# Mutating an antibody Fv against the molybdopterin synthase sulfur carrier subunit

The target is the bacterial molybdopterin synthase sulfur carrier subunit: MKIKVKGYFNFKEAFRNLGISEIEMAGGTVIGLFDDLFDRFGEEVTDLIYDSRTNRVRGDIRILLNGRHIVHLPKGLDTELKEGDEVALFPPVAGG

The starting Fv, numbered sequentially along each chain, is: VH: QVQLQESGAEVMKPGASVKISCKATGYTFTRRNMEWMKQRPGGGLEYIGEINPGDGSTYYNEKFKGKATFTADTSSNTAYMQLSSLTSEDSAVYYCARYPLALDYWGQGTTLTVSS VL: DIELTQSPATLSVTPGDSVSLSCRASQSIGYYLHWYQQKSHEPPRLLIKYAVSLASGIPSRFSGSGSGTDFTLSINSVETEDFGMYFCGQNRPRSVTFGGGTKLEIK

Backbone model:
Amino acid sequence: MKIKVKGYFNFKEAFRNLGISEIEMAGGTVIGLFDDLFDRFGEEVTDLIYDSRTNRVRGDIRILLNGRHIVHLPKGLDTELKEGDEVALFPPVAGG
Amino acid sequence: QVQLQESGAEVMKPGASVKISCKATGYTFTRRNMEWMKQRPGGGLEYIGEINPGDGSTYYNEKFKGKATFTADTSSNTAYMQLSSLTSEDSAVYYCARYPLALDYWGQGTTLTVSS
Amino acid sequence: DIELTQSPATLSVTPGDSVSLSCRASQSIGYYLHWYQQKSHEPPRLLIKYAVSLASGIPSRFSGSGSGTDFTLSINSVETEDFGMYFCGQNRPRSVTFGGGTKLEIK
């Protein structure tokens, strides 16, 4: 299945430089998509999305699945992806 | 490709100390924490703790405080675990491992035997 | 601390059988459960990430299911290379725990 991956602001530039726009997957979840990106694109993508201090996806970025923030989805990052789904990434809102 | 190479097997006497190394290649050593595990004979895996090689900060599972001490040498991309005051309960295979997200990369293991 | 309980302790099977291994968490961990295979004298090898995602290079006969507290690793048509130990693991920040393991052995 093909998943659209969009980055905004600093994610947009990074994804453009790495050629990230669509990812072919056999199946999986939002977290599985990120893990696949880490495998394919290495530290540049990993450092944007992953927080090594917590061993989790960064809590300070916004992640939208088809325009909805994953916090509003019952399974969050464990939400299963479907053909043509779009995952969008936004940097932290400036608070300091 | 990521590779974690541990130091060789050790045979030690009770009361001694040992230092196990884990040399990292294939990634930026200071950007990922190094995790340490113990596996007893019979297969049980236990988490010892971690070190951030970038700033030297450490976390120890309460069970291993005073037993294990982590250090890292960023010039050689090598993490170290020292085990002190060895007893037969310290006989095990010790692994270093690394994230992201899941423990994808493991060292080959260092066998420690503590005997009289 | 999150306790992971694996069952059964041992499975004896003939190559070609299909099997399921259980891992139960003492509290909900969502999908943050990973499965590892360990053969004699080798480090653990990651099989399944996030309960359901197949790790790179792992044969499709392996699959994972479950979420929250109850997780299952399934092997469809066991091959001779699959015999060994299987562990579940979870990795909350500063809290990494493993199940006691399930030994998969030839009958």

All structures and outcomes here are computational predictions, and none has been tested experimentally.

## 1. L:Y31R

The first candidate puts arginine in place of L:Y31 in CDR-L1 (H: and L: mark the binder's heavy and light chains; target residues have no prefix). The tyrosine rests against target D78 and makes a backbone hydrogen bond to it.

Predicted binding is weaker, so the starting design remains the baseline. The mutant has no reliable pose to interpret, but a nearby acid is apparently not enough to make arginine a good fit.

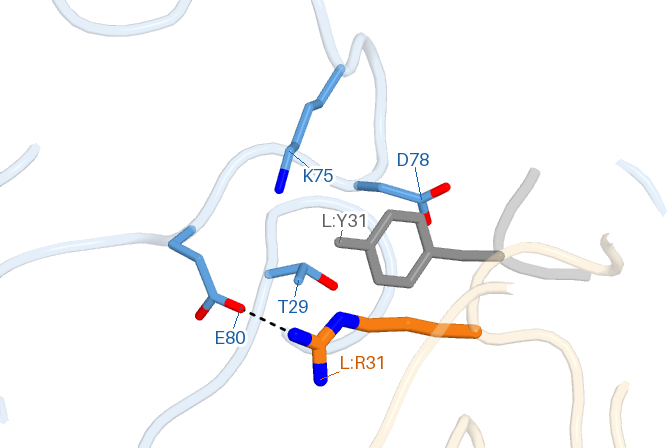
L:Y31R beside target T29, D78 and E80, with the old side chain gray, the new one orange and the target residues blue. The close-ups each come from a single predicted structure, whose polar contacts are dashed; the text follows the consensus of the predictions, so the two can differ.

## 2. H:P100L

H:P100, in CDR-H3, lies against target F38, T46 and Y50. Here it becomes leucine.

This candidate scores above the baseline and replaces it. Leucine touches the same residues, and its longer, branched side chain probably fits this largely nonpolar patch better. The surroundings shift too: H:R32 gains a salt bridge to E43 and L:Y31 reaches T29, while the hydrogen bonds from H:N33 to S52 and from H:L101 to N55 disappear.

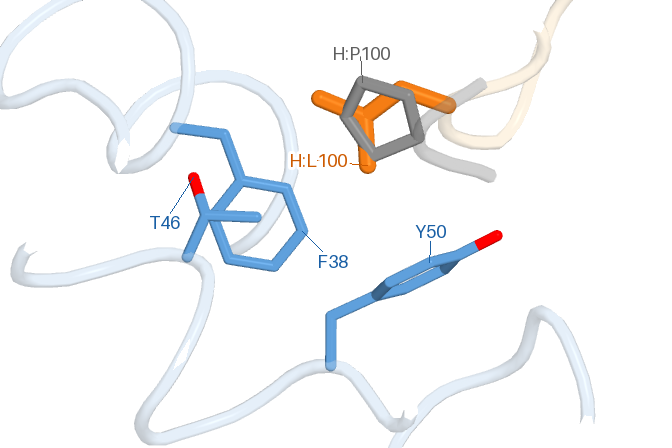
H:P100L with target F38, T46 and Y50.

## 3. H:Y27Q and L:Y31H

H:Y27 in CDR-H1, which only grazes target E43, becomes glutamine. L:Y31, now lying against T29 and hydrogen-bonded to E80, becomes histidine.

The pair is predicted to be very damaging and is dropped. The complex is too uncertain to show new contacts, and the loss cannot be assigned to either mutation.

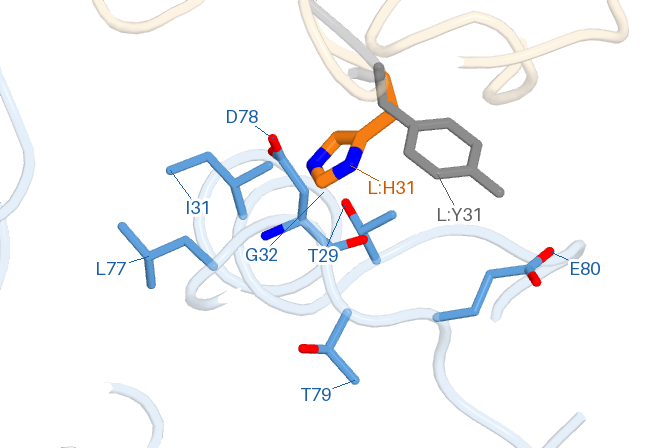
L:Y31H laid onto the baseline pose, near target T29, D78 and E80.

## 4. L:Y50H

In CDR-L2, histidine replaces L:Y50, whose ring sits on target I31 and D35.

The mutation is predicted to be harmless, but with no gain it is not kept. Histidine preserves both contacts and adds a hydrogen bond to D35. Elsewhere, hydrogen bonds form to S52 and N55 while H:R32 loses its salt bridge to E43, changes that may roughly cancel.

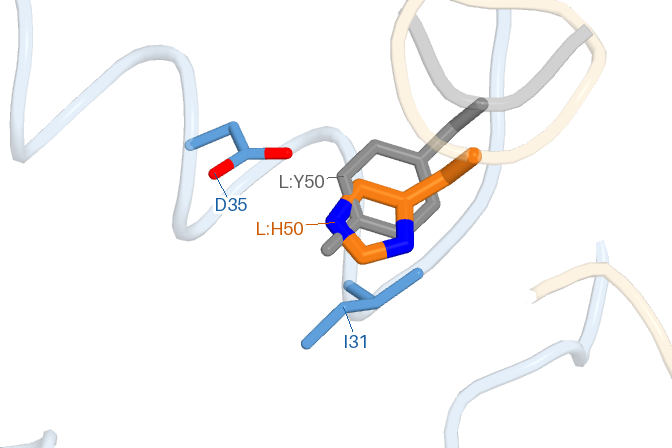
L:Y50H with target I31 and D35.

## 5. H:Y27F and H:R32Y

Both mutations fall in CDR-H1. H:Y27, at the edge of target E43, loses its hydroxyl, and H:R32, which forms salt bridges with E43 and D47, becomes tyrosine.

The candidate scores below the baseline and is set aside. No dependable pose emerges. Removing a positive charge from between two carboxylates is the likelier cause, although H:Y27F could contribute.

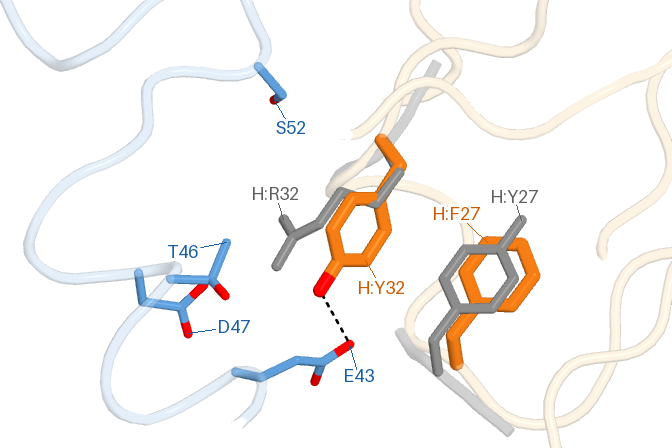
H:R32Y and H:Y27F with target E43, T46, D47 and S52.

## 6. H:L100D and L:Y31H

Aspartate replaces H:L100 on the patch formed by target F38, T46 and Y50. Histidine again replaces L:Y31 beside T29 and E80.

Together they are predicted to be harmful, and the baseline stands. The Fv cannot be placed with confidence. Burying a carboxylate against aromatic rings should be costly, especially on an acidic target, but that effect cannot be separated from the histidine's.

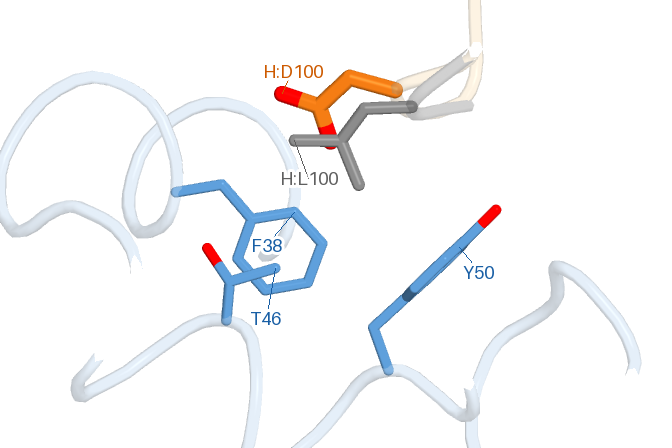
H:L100D superimposed on the baseline pose, with target F38, T46 and Y50.

## 7. H:R31N

H:R31 in CDR-H1 leans on target D47 and forms a salt bridge with it. This candidate substitutes asparagine.

Predicted binding is weaker, so arginine stays. The asparagine contacts S52 instead of D47. It is both short and neutral, and losing the hold on D47 probably explains the cost in this baseline.

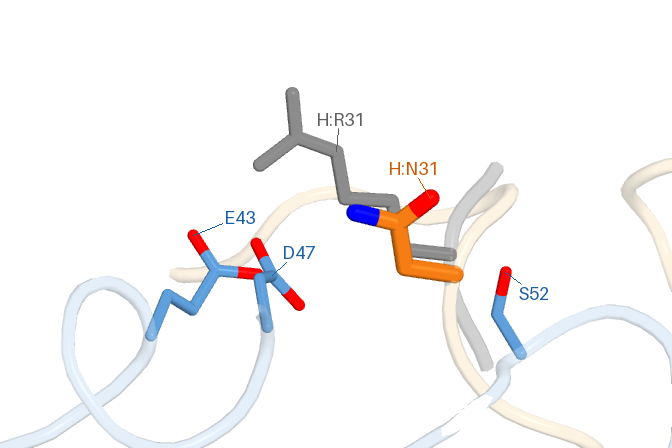
H:R31N with target E43, D47 and S52.

## 8. L:K49Y

L:K49 is a framework residue, yet it reaches the target and forms salt bridges with D35 and D39. Here it becomes tyrosine.

The candidate scores far below the baseline and is discarded. There is no trustworthy pose, but the chemistry suggests a reason: these aspartates lie a helical turn apart, and tyrosine cannot offset their clustered charge as lysine does.

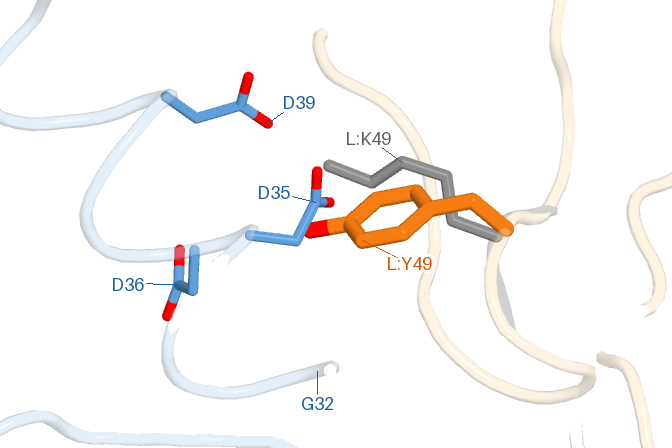
L:K49Y laid onto the baseline pose, with target G32, D35, D36 and D39.

## 9. L:S53M

Methionine replaces L:S53, a CDR-L2 residue that just brushes target G27.

This scores level with the baseline, which stays as it is. The longer side chain reaches G32 and D36, but the added contact seems to be worth little by itself.

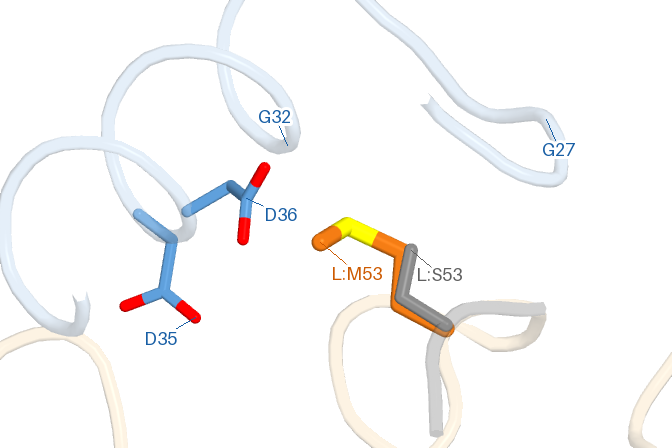
L:S53M with target G27, G32, D35 and D36.

## 10. H:R31K and L:S53M

Lysine replaces H:R31, the salt-bridge partner of target D47, and methionine again replaces L:S53 near G27.

The combination is predicted to be helpful, and both mutations enter the baseline. Lysine keeps the bridge to D47, and methionine again lies on G32 and D36. Since L:S53M alone changes little, the gain appears to need H:R31K, either by itself or together with the methionine. The contacts do not reveal why lysine should be preferred.

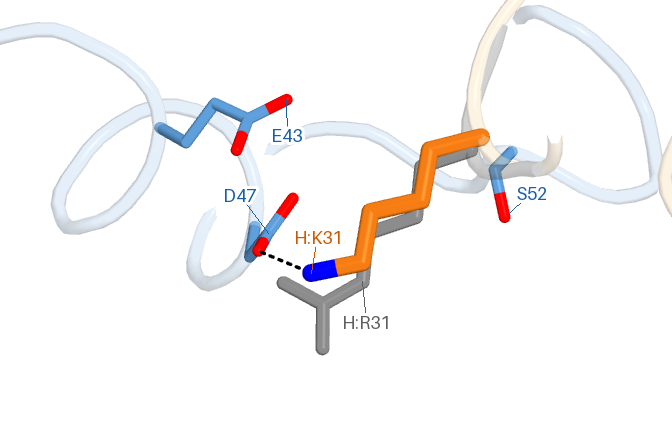
H:R31K with target E43, D47 and S52.

## 11. H:A102R

H:A102 in CDR-H3 makes no consistent contact with the target. This candidate extends it to arginine.

Predicted binding is much stronger, and the mutation is carried forward. Arginine lies against D35 and forms salt bridges with D35 and D39. Nearby, L:K49 adds a bridge to D36 and L:Y50 a hydrogen bond to D35. A long cation probably completes the pairing of this acidic helix face. That appears to outweigh H:N33 loosening from N55 and H:D104 coming close to the like-charged D39.

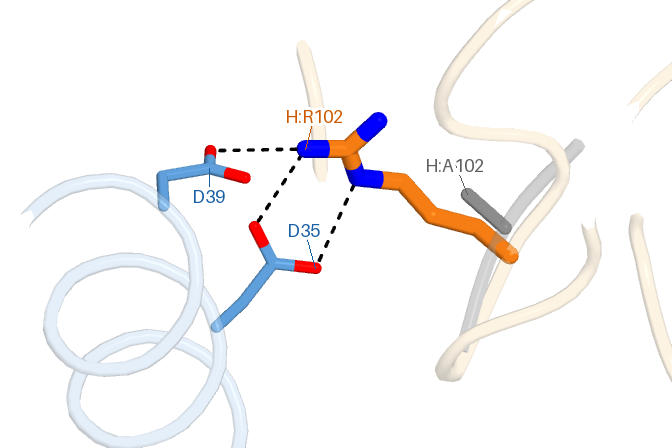
H:A102R with target D35 and D39.

## 12. H:L100Q and H:L101Y

The adjacent CDR-H3 leucines change together. H:L100, on target F38, T46 and Y50, becomes glutamine. H:L101, on I31, D35, F38 and Y50, becomes tyrosine.

The result scores far below the baseline, so both leucines stay. Glutamine loses T46. Tyrosine leaves D35 and F38 for R56 and V57, hydrogen-bonding to the V57 backbone, and H:R32 loses its bridges to E43 and D47. Disrupted hydrophobic packing is a plausible cause, though each mutation's share is unknown.

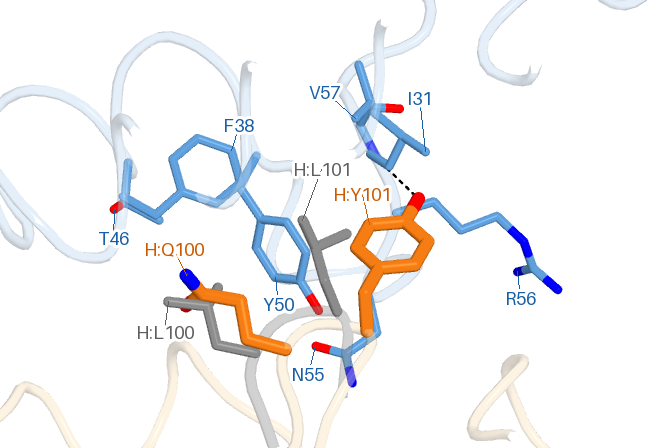
H:L100Q and H:L101Y with target I31, F38, T46, Y50, R56 and V57.

## 13. L:Y50H

Histidine is tried at L:Y50 in the current baseline, where the tyrosine covers target I31, G32 and D35 and hydrogen-bonds to D35.

The mutation is predicted to be tolerated, without improvement, and is not adopted. Histidine keeps G32 and the hydrogen bond but gives up I31, and L:K49 loses its bridge to D35. Either polar ring seems adequate here.

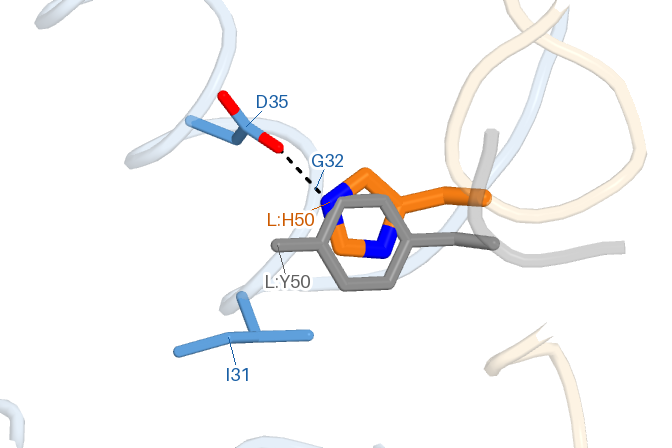
L:Y50H with target I31, G32 and D35.

## 14. H:L101R

Arginine replaces H:L101, which touches target D35 as well as I31, F38 and Y50.

This is predicted to be very harmful, and leucine is retained. Arginine keeps I31 and Y50, but loses F38 and D35 and forms no salt bridge. H:R32 also parts from E43. Although the neighbouring position welcomes arginine, this one appears to need a compact nonpolar side chain.

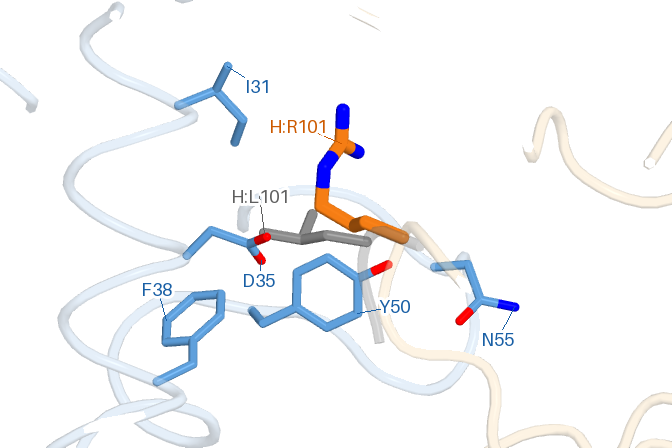
H:L101R with target I31, D35, F38, Y50 and N55.

## 15. H:N33S and H:L101K

H:N33 in CDR-H1, now in marginal contact with target N55, becomes serine. H:L101, nestled among I31, D35, F38 and Y50, becomes lysine.

Predicted binding is much weaker, and neither mutation is kept. Serine hydrogen-bonds to N55, but lysine holds on to Y50 alone. The resemblance to H:L101R points to lost leucine packing, although the serine is not tested separately.

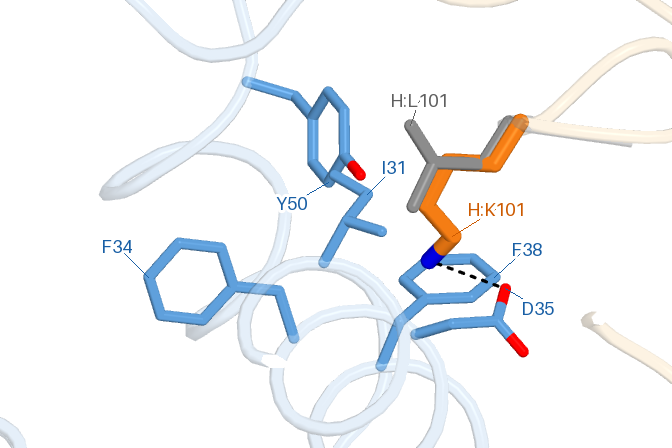
H:L101K with target I31, F34, D35, F38 and Y50.

## 16. L:Y31M

Methionine takes the place of L:Y31, which contacts target T29 and E80 and hydrogen-bonds to the latter.

Predicted binding is essentially unchanged, and the baseline keeps its tyrosine. Methionine rests only on E80, suggesting that neither the ring nor the hydrogen bond is essential. A sizeable, mostly nonpolar side chain may be enough.

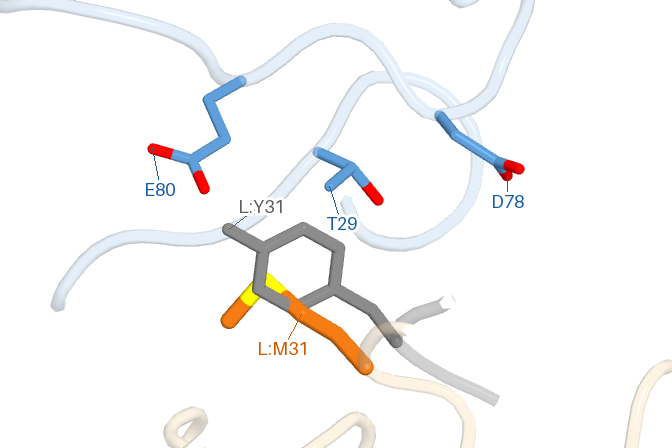
L:Y31M with target T29, D78 and E80.

## 17. H:K31Q and L:Y32H

H:K31, salt-bridged to target D47, becomes glutamine. L:Y32 in CDR-L1, which lies on I31 and D78 and hydrogen-bonds to D78, becomes histidine.

The pair scores about the same as the baseline and is not carried forward. Histidine retains I31 and the hydrogen bond, while glutamine only skims E43, D47 and S52. H:R102 and L:K49 lose their bridges to D39, perhaps offset by H:D104 no longer sitting near that acid. A charge at heavy-chain position 31 thus looks dispensable in this setting, despite the earlier cost of H:R31N.

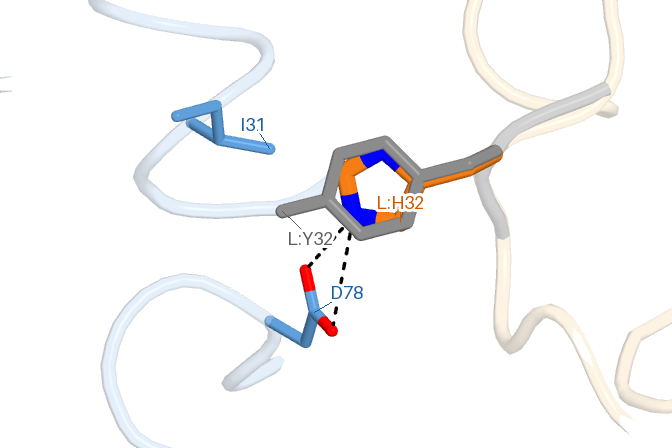
L:Y32H with target I31 and D78.

## The resulting design

The best design is candidate 11, which carries H:R31K, H:P100L, H:A102R and L:S53M. It scores far above the starting Fv, and its interface is predicted with confidence.

Its sequence is: VH: QVQLQESGAEVMKPGASVKISCKATGYTFTKRNMEWMKQRPGGGLEYIGEINPGDGSTYYNEKFKGKATFTADTSSNTAYMQLSSLTSEDSAVYYCARYLLRLDYWGQGTTLTVSS VL: DIELTQSPATLSVTPGDSVSLSCRASQSIGYYLHWYQQKSHEPPRLLIKYAVMLASGIPSRFSGSGSGTDFTLSINSVETEDFGMYFCGQNRPRSVTFGGGTKLEIK

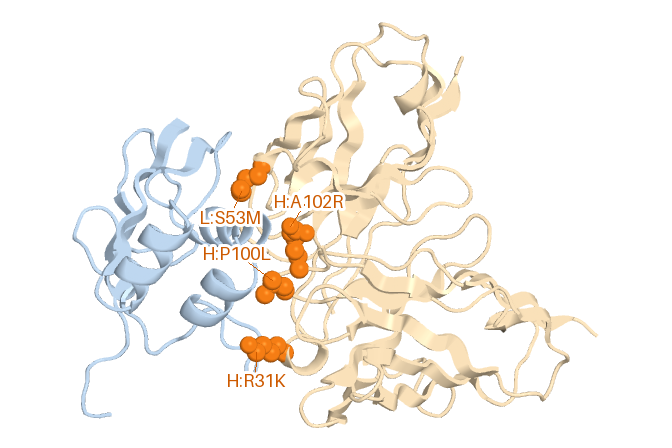
The whole complex, with the target pale blue, the binder pale orange and the side chains that differ from the start as orange spheres.

## What this target wants from a binder

The predictions favor a hydrophobic centre flanked by positive charge. In the centre, H:L100 and H:L101 together cover target I31, F38, T46 and Y50. On one side, H:R102 and the framework residue L:K49 pair with the D35, D36 and D39 cluster. On the other, H:R32 bridges E43 and D47, with H:T28 hydrogen-bonding to E43 and H:K31 adding a less essential bridge to D47.

The rim is predicted to be more forgiving. L:Y50 accepts histidine, as does L:Y32 in the pair tested, so a ring that can hydrogen-bond to aspartate seems sufficient at both. L:Y31 accepts methionine. L:M53 ends up against M25, G28 and G32, with no demonstrated benefit of its own.

The predictions argue against charged or polar replacements for the central leucines, trading L:K49 or probably H:R32 for tyrosine, and asparagine at heavy-chain position 31. They also argue against adding positive charge merely because an acid is close. Arginine is predicted to be advantageous in place of H:A102, where it reaches carboxylates from an unused position, but damaging in place of H:L101 or L:Y31, which already rest against the target.